The target was a dinitrogenase iron-molybdenum cofactor biosynthesis domain-containing protein from Methanobacterium.

Target sequence: MGDDQIKNILFPTEDEMGLNSPICPHFGKTPYLTLLKVEDDIIMDLKVFETQGRHAGGHATAAEVVLINDGDVVICGNLGGKAVEILGNGGVQVFSGANGTVSQAFHQWKNEDLKPGSLEPCTEGHH

Starting antibody Fv: VH: EVQLVQSGAEVKKPGESLRISCKGSGYDITYSYIEWVRQMPGKGLEWMGDIVPAISATTYSPSFQGHVTISADKSISTAYLQWSSLKASDTAMYYCARRDDKAGDSLGYWGQGTLVTVSS VL: DIVMTQTPLSLPVTPGEPASISCKSSQSLQIPGVPNNYLTWYLQKPGQSPQLLIYWASKRASGVPDRFSGSGSGTDFTLKISRVEAEDVGVYYCQNILYAPFTFGQGTKLEIK

Computed backbone of the complex, before any changes:
């Protein structure tokens, strides 16, 4: 087997503080995405990307950043149906209902405490 | 076999414009991070900036911000490095390189380099 | 900006002998909770483009001989060649790959004496 079971897991986040970053509740307007590359529940790599929500440095939408970085999983609070469609067409599995920090959301996902594929409003009326 | 093929050597005068290119051969660079690295004669490597061609997202080293333009044409799998007004101090070898996600996003693939000579 | 400092800048070696190159960063290249260090080593042979040797401080890139090894964490990193061969001549660079700008060290020129 050439695969090492590495998963690219992305989280919309309010800042660049890595595992301690709070989950941004608005996927489509998130200023950052935090990527964890995980193998056998071990965090092998952590990267932070600016998105269009951060007007000083971000040019890409959150969904674009996920796809460009070969995202396997998105763990978020909420996201809109357009984002679900774009990510689903890219083969990305979405889990919703996460809160707290990246570390806490990652634990929620590992413990199967999150629901896959939820289509709830994630922005202040923008979708 | 993945290759980055750069445009040929250039001899220019101060004040002239120039655009050099980096094209993916056997690989579409559209969704890759393509990075530019300068090496002045007899000197070390300097990171200049990068681009993701698919979305034209760029990052520049502060040392090069405002001095060069990094761009891409995704329809032909090509990234560009451009000067509007060359200086003699721009004389250098310029490499493009691509991140290798199987090597921790290190620069695993390098173009052959484009030598730019700027002299009166 | 993260400043990368290599020593020595010039390293004459007799073939078959070991070589060691130090790279120090002005900031930690490790993220808490993530075991890997964001440090890459390259070799630029005379007249060639740079080639990747070591990533994440200690992982050999594909096709790199076992005589090359990397070690270190945080701010202090080392590249070792257990037995230098003539083909190892060139300039070795470390690079920060944690935060942009992704700065290089000054380079270490390895040569046969």
């Amino acid at each position: 087997m050439g695969d090492d079971q590495i998963k690219n897991i992305l989280f919309p986040t309010e800042d660049e503080m890595g595992l301690n970053s709070p989950i941004c509740p608005h996927f489509g307007k998130t200023p950052y995405l935090t990527l964890l590359k995980v193998e056998d529940d071990i965090i092998m790599d952590l990267k932070v990307f600016e998105t269009q929500g951060r007007h000083a440095g971000g040019h890409a939408t959150a969904a674009e950043v996920v796809l460009i970085n070969d995202g396997d999983v998105v763990i978020c609070g909420n996201l809109g149906g357009k984002a679900v469609e774009i990510l689903g067409n890219g083969g990305v599995q979405v889990f919703s209902g996460a809160n707290g920090t990246v570390s806490q959301a990652f634990h929620q996902w590992k413990n199967e405490d999150l629901k896959p594929g939820s289509l709830e409003p994630c922005t202040e009326g923008h979708h | 076999e993945v290759q980055l093929v750069q445009s040929g050597a250039e001899v220019k005068k101060p004040g002239e414009s120039l655009r050099i290119s980096c094209k993916g051969s056997g690989y579409d660079i559209t969704y890759s991070y393509i990075e530019w690295v300068r090496q002045m004669p007899g000197k070390g490597l300097e990171w200049m900036g990068d681009i993701v061609p698919a979305i034209s997202a760029t990052t520049y080293s502060p040392s090069f911000q405002g001095h060069v333009t990094i761009s891409a044409d995704k329809s032909i799998s090509t990234a560009y490095l451009q000067w509007s007004s060359l200086k003699a101090s721009d004389t250098a070898m310029y490499y493009c390189a691509r991140r290798d996600d199987k090597a921790g996003d290190s620069l695993g693939y390098w173009g052959q380099g484009t030598l730019v000579t700027v002299s009166s | 900006d993260i400043v990368m400092t290599q020593t020595p800048l010039s390293l004459p070696v007799t073939p078959g002998e070991p070589a060691s190159i130090s790279c120090k960063s002005s900031q930690s290249l490790q993220i808490p909770g993530v075991p890997n260090n964001y440090l890459t080593w390259y070799l630029q042979k005379p007249g060639q483009s740079p080639q990747l040797l070591i990533y994440w401080a200690s992982k050999r890139a594909s096709g790199v001989p076992d005589r090359f090894s990397g070690s270190g964490s945080g701010t202090d990193f080392t590249l070792k060649i257990s037995r230098v061969e003539a083909e190892d001549v060139g300039v070795y660079y470390c690079q920060n790959i944690l935060y942009a700008p992704f700065t290089f060290g000054q380079g270490t020129k390895l040569e046969i004496k």

All structures and binding outcomes described here were computed, not measured.

The first variant carried H:G104K (H: and L: mark the antibody's heavy and light chains, each numbered sequentially; target residues have no prefix). H:Gly104, in CDR-H3, had no stable contact with the target. The variant was predicted to bind far more weakly than the starting design and was discarded. It had no reliable binding pose, perhaps because the loop needed glycine's small size or flexibility.

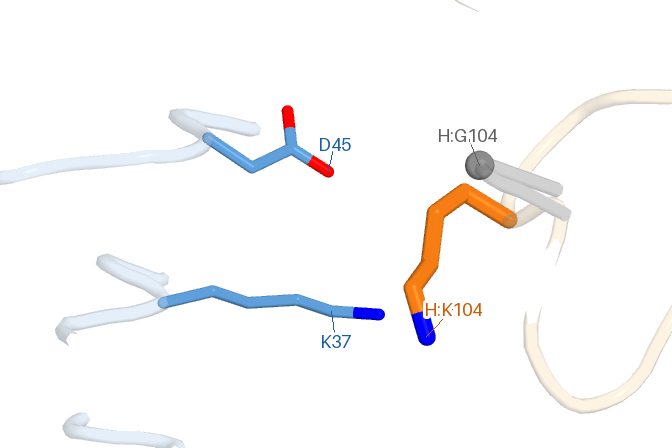
H:G104K overlaid on the earlier pose, with the old residue in gray, the new side chain in orange and target Lys37 and Asp45 in blue. Here and below, any dashes link polar atoms that lie close in one sampled model; the text goes by what most predictions agree on, which may be fewer bonds.

H:A54L/H:I55D altered CDR-H2, where H:Ala54 had no steady partner and H:Ile55 lay against Ala60 and Ile68. The model indicated a stronger interface, and this became the best design so far. H:Leu54 packed against Glu64 and Ile68, while H:Asp55 formed a salt bridge with Arg54, touched Gly58 and hydrogen-bonded to the backbone of His59 and Ala60. The pair probably worked by matching a nonpolar side chain to the target's helix and a hydrogen-bond acceptor to the adjacent loop.

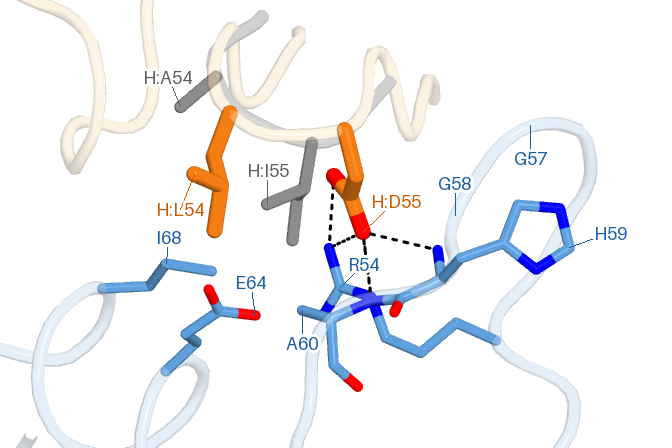
H:A54L/H:I55D with target Arg54, Gly58, His59, Ala60, Glu64 and Ile68.

H:Y33L replaced a CDR-H1 tyrosine that rested on Ile68 and hydrogen-bonded to Asn69. Predicted binding fell sharply relative to the best design so far, and the mutation was dropped. No dependable pose emerged. Leucine lacks both the flat ring and the hydroxyl, and either loss could have mattered.

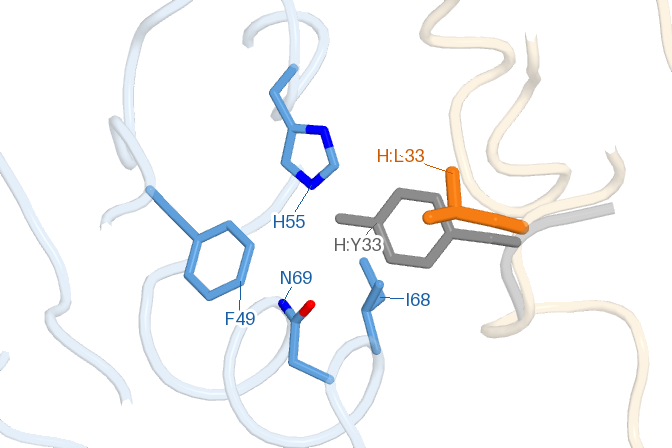
H:Y33L with target Phe49, His55, Ile68 and Asn69.

H:L54P/L:N36M changed the leucine touching Glu64 and Ile68, along with a CDR-L1 asparagine hydrogen-bonded to the Met44 backbone. This variant was predicted to be much the weaker binder and was set aside. It could not be placed with confidence. Proline may have distorted CDR-H2, although this comparison did not separate the mutations.

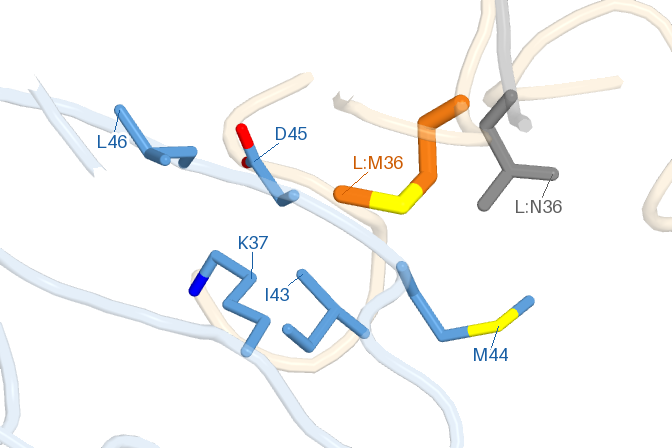
L:N36M overlaid on the earlier pose, near target Ile43, Met44 and Asp45.

In H:Y31D/H:D101I, the original CDR-H1 tyrosine covered Glu64, Leu67 and Ile68, while the CDR-H3 aspartate sat against Asp70 and made a backbone hydrogen bond with Lys37. According to the model, the interface weakened greatly, and neither mutation was kept. The pose was uncertain, but placing a charge against the helix's nonpolar patch may have outweighed any relief of repulsion at Asp70.

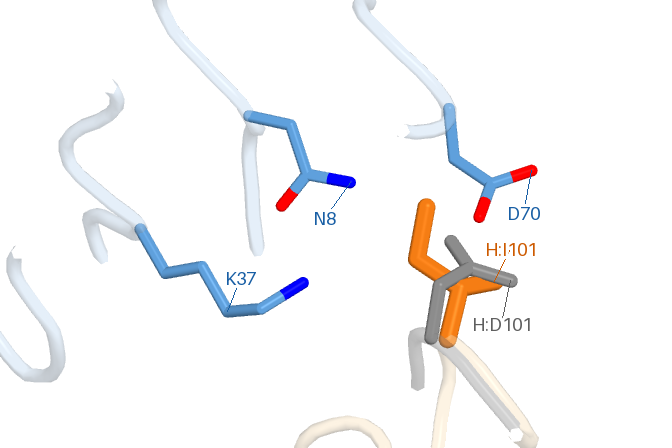
H:D101I overlaid on the earlier pose, near target Asn8, Lys37 and Asp70.

H:Y33F/H:V52I removed the tyrosine hydroxyl near Asn69 and enlarged a CDR-H2 valine; both original residues touched Ile68. The binding prediction was far poorer, and the pair was rejected. No convincing pose was found. A lost hydrogen bond, crowding around Ile68 or both could explain why such conservative changes cost so much.

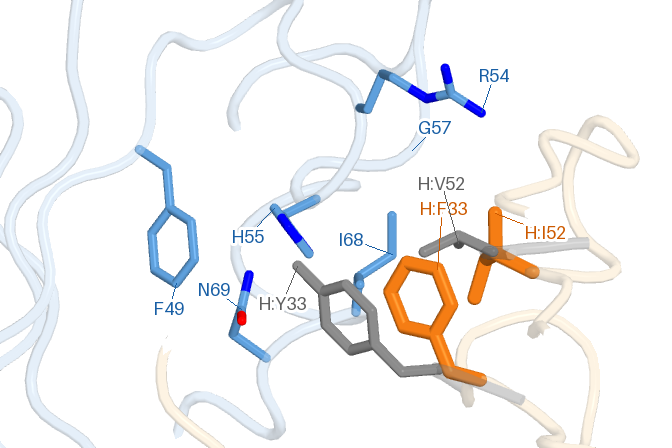
H:Y33F/H:V52I with target Phe49, Arg54, His55, Ile68 and Asn69.

L:Y38R replaced a CDR-L1 tyrosine that hydrogen-bonded to Asp45 and the Leu46 backbone. The variant was predicted to be by far the stronger binder and became the best design so far. L:Arg38 preserved the backbone bond and formed a salt bridge with Asp45, which apparently outweighed its closeness to positively charged Lys47. Elsewhere, H:Lys102 gained a salt bridge with Asp72 and a hydrogen bond to the Ile6 backbone.

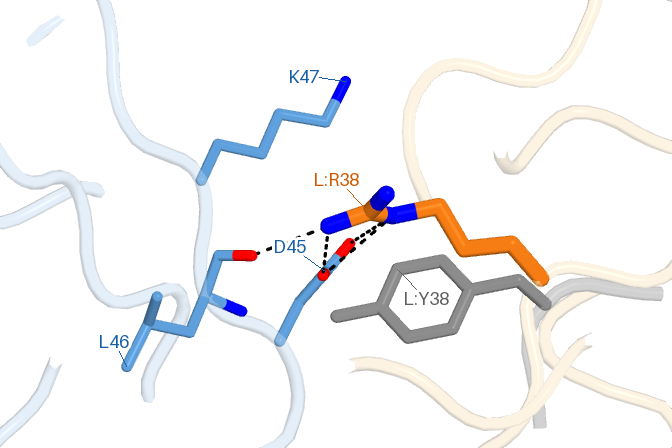
L:Y38R with target Asp45, Leu46 and Lys47.

H:D105N/L:Y55F neutralized a CDR-H3 aspartate that paired with Lys37 and Lys47, and changed a framework tyrosine that grazed Ile6. The model showed a much weaker interface, so both mutations were dropped. H:Asn105 made only a hydrogen bond to Lys37, L:Phe55 had no lasting contact, and H:Lys102 lost its new bonds. Losing the charge between the target lysines was a plausible cause, though it was not tested alone.

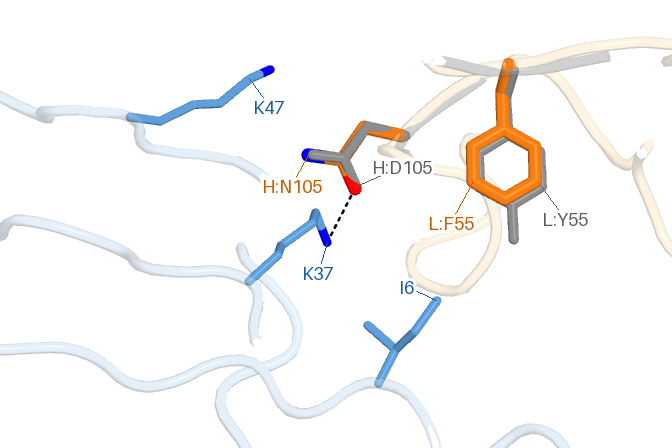
H:D105N/L:Y55F with target Ile6, Lys37 and Lys47.

L:R38W exchanged the arginine paired with Asp45 for tryptophan. Predicted binding was about unchanged, and arginine stayed. The antibody, however, adopted a different pose, with L:Trp38 against Lys82, Glu85 and Ile86. The tie therefore did not show that tryptophan could fill arginine's role at Asp45.

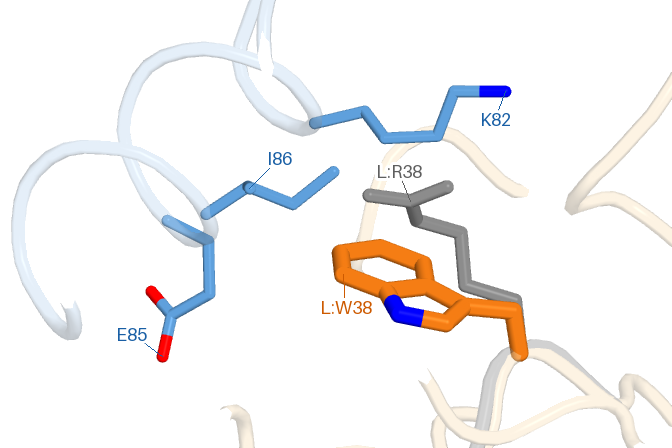
L:R38W with target Lys82, Glu85 and Ile86, the earlier binder overlaid on the new pose.

H:Y31L/H:D55Y replaced the tyrosine lying on Leu67 and Ile68 and the aspartate holding Arg54 and the backbone of His59 and Ala60. The variant was computed to be a far weaker binder and was discarded. It lacked a trustworthy pose. Tyrosine probably could not reproduce the carboxylate's bonds, and leucine may have covered the helix less well.

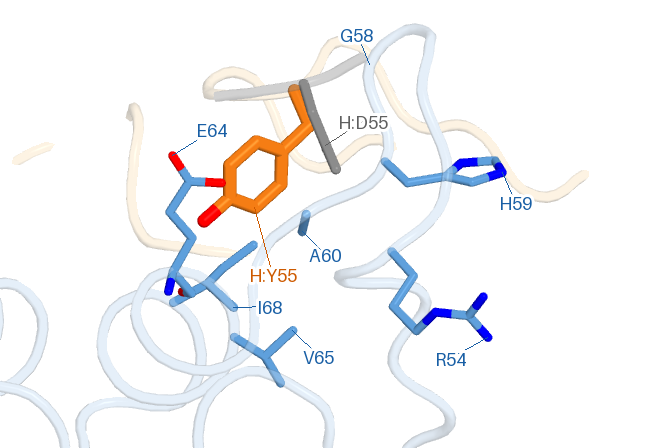
H:D55Y with target Arg54, Gly58, His59, Ala60 and Glu64.

L:N36M/L:W56F changed the asparagine bonded to the Met44 backbone and a CDR-L2 tryptophan that contacted Lys37, Met44 and Asp45, hydrogen-bonding to the last. The modelled interface remained about as strong, and the pair was not adopted. Both hydrogen bonds disappeared, but L:Met36 lay against Met44 and L:Phe56 retained the ring's packing, which seemed sufficient. In hindsight, this cast suspicion on proline in H:L54P/L:N36M.

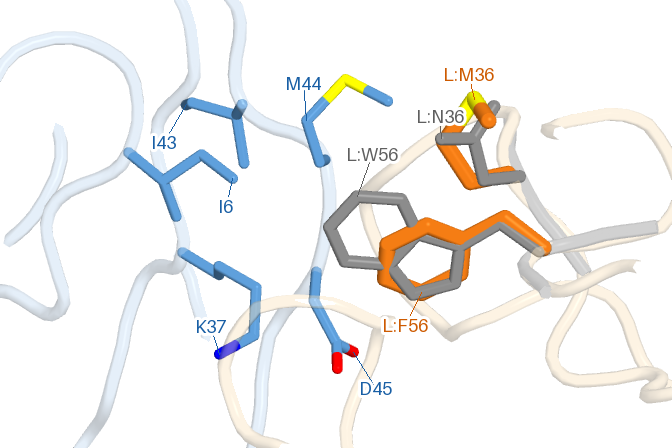
L:N36M/L:W56F with target Lys37, Ile43, Met44 and Asp45.

H:L54Y put an aromatic ring in place of the leucine on Glu64 and Ile68. Predicted binding weakened relative to the best design so far, so leucine remained. H:Tyr54 touched and hydrogen-bonded to Glu64 but no longer met Ile68, suggesting that the nonpolar contact was worth more than the added polar one.

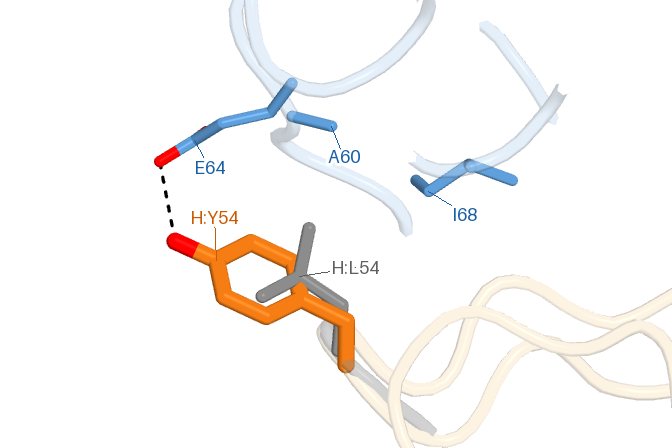
H:L54Y with target Ala60, Glu64 and Ile68.

H:T58S/H:R99D trimmed a CDR-H2 threonine that brushed His55 and Ala56, and reversed the charge of a CDR-H3 arginine near Lys47. The model reported a weaker interface, and the pair was rejected. H:Ser58 kept the same faint contacts, while H:Asp99 found no steady partner. These contacts did not explain the decline.

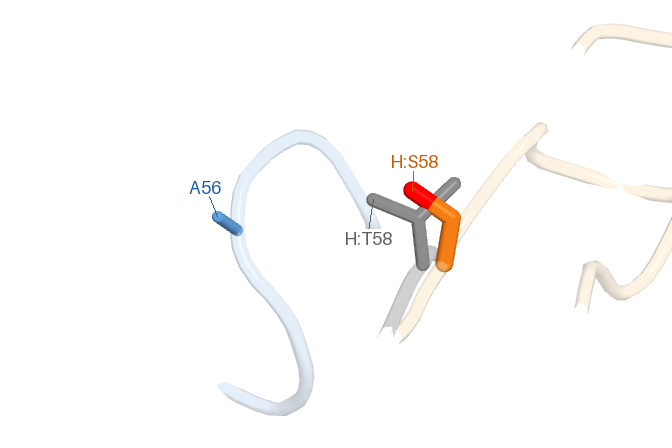
H:T58S with target Ala56.

H:Y33I/H:K102H replaced the tyrosine at Ile68 and Asn69 and the CDR-H3 lysine bonded to Asp72 and the Ile6 backbone. The variant was expected to bind much more weakly and was dropped. Its placement was unresolved. Either mutation could have contributed, but the result resembled the earlier losses of H:Tyr33.

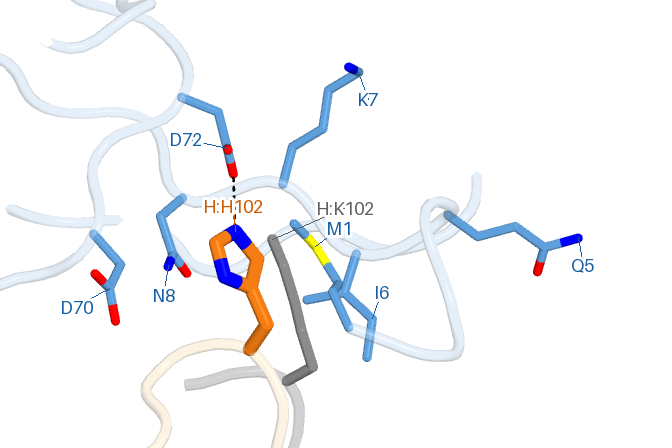
H:K102H with target Ile6, Asn8, Asp70 and Asp72.

H:L54I/L:Y55R changed the leucine on Glu64 and Ile68 and the framework tyrosine at the edge of Ile6. The binding prediction was essentially level, and the best design so far stood. H:Ile54 lost Glu64 but held Ile68, again suggesting that Ile68 was the more important partner. L:Arg55 made no persistent contact.

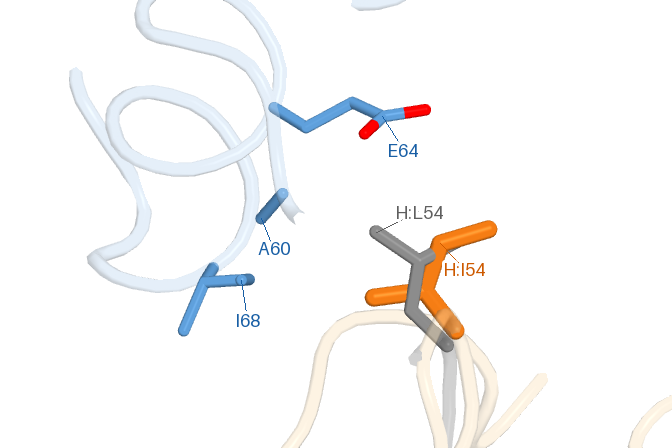
H:L54I with target Ala60, Glu64 and Ile68.

L:W56F, on its own, shrank the ring that lay against Lys37 and Met44 and hydrogen-bonded to Asp45. The model left the interface's strength about the same, and tryptophan was retained. L:Phe56 kept the packing without the hydrogen bond, so that bond appeared dispensable. So did the salt bridge from H:Lys102 to Asp72, which also vanished, although new packing elsewhere may have compensated.

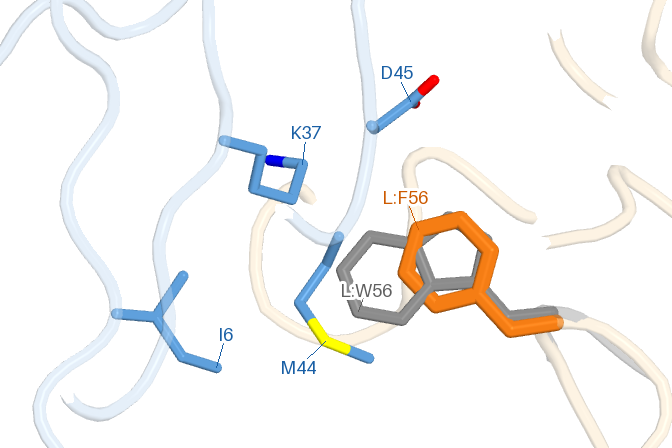
L:W56F with target Ile6, Lys37, Met44 and Asp45.

H:D101H/L:K59R replaced the aspartate that bonded to Asn8 and Lys37 beside negatively charged Asp70, and a CDR-L2 lysine paired with Glu39. Predicted binding improved, and both mutations were kept. H:His101 made backbone-mediated hydrogen bonds with Asn8, Lys37 and Ile68 and packed against Asn69 and Asp70, while L:Arg59 maintained the Glu39 salt bridge. Removing repulsion while preserving polar contacts was a likely benefit, although neither mutation was tested alone.

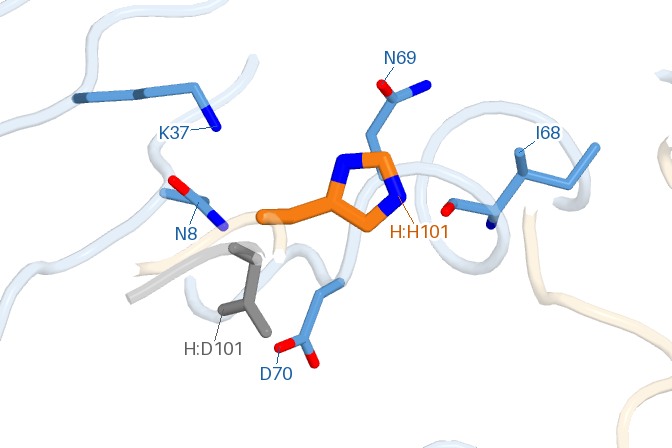
H:D101H with target Asn8, Lys37, Ile68, Asn69 and Asp70.

The best design overall carried H:A54L/H:I55D/H:D101H/L:Y38R/L:K59R. It had a confidently modelled interface and was predicted to bind far better than the starting antibody.

Final sequence: VH: EVQLVQSGAEVKKPGESLRISCKGSGYDITYSYIEWVRQMPGKGLEWMGDIVPLDSATTYSPSFQGHVTISADKSISTAYLQWSSLKASDTAMYYCARRDHKAGDSLGYWGQGTLVTVSS VL: DIVMTQTPLSLPVTPGEPASISCKSSQSLQIPGVPNNRLTWYLQKPGQSPQLLIYWASRRASGVPDRFSGSGSGTDFTLKISRVEAEDVGVYYCQNILYAPFTFGQGTKLEIK

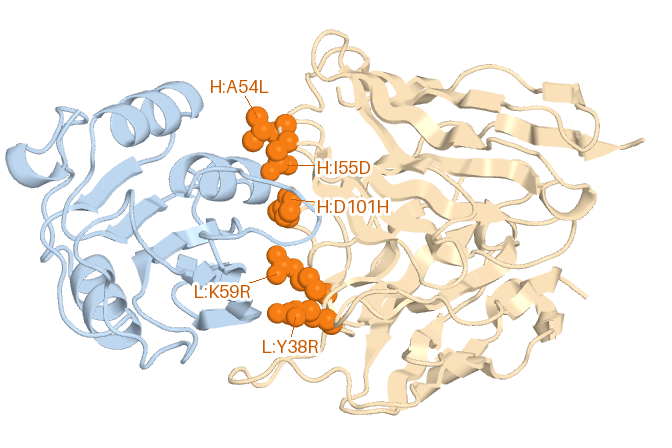
The whole final complex, with the target in pale blue, the binder in pale orange and side chains that differ from the start as orange spheres.

On the target's helix, the predictions favored nonpolar packing around Ile68, supplied by H:Tyr31, H:Tyr33, H:Val52 and leucine or isoleucine at H:54. Beside these, they favored aspartate at H:55 for the backbone of His59 and Ala60, and histidine at H:101 next to Asp70, though each arrived with a second mutation. Along the target's strands they favored complementary charges: L:Arg38 for Asp45, H:Asp105 for Lys37 and Lys47, and a basic residue at L:59 for Glu39. Packing near Met44 was more forgiving, accepting methionine at L:36 and either tryptophan or phenylalanine at L:56.

The predictions argued against lysine at H:104, tyrosine at H:54 and replacing H:Tyr33. On the less direct evidence of paired mutations, they also discouraged proline at H:54 and giving up H:Tyr31, H:Asp55, H:Arg99 or H:Asp105.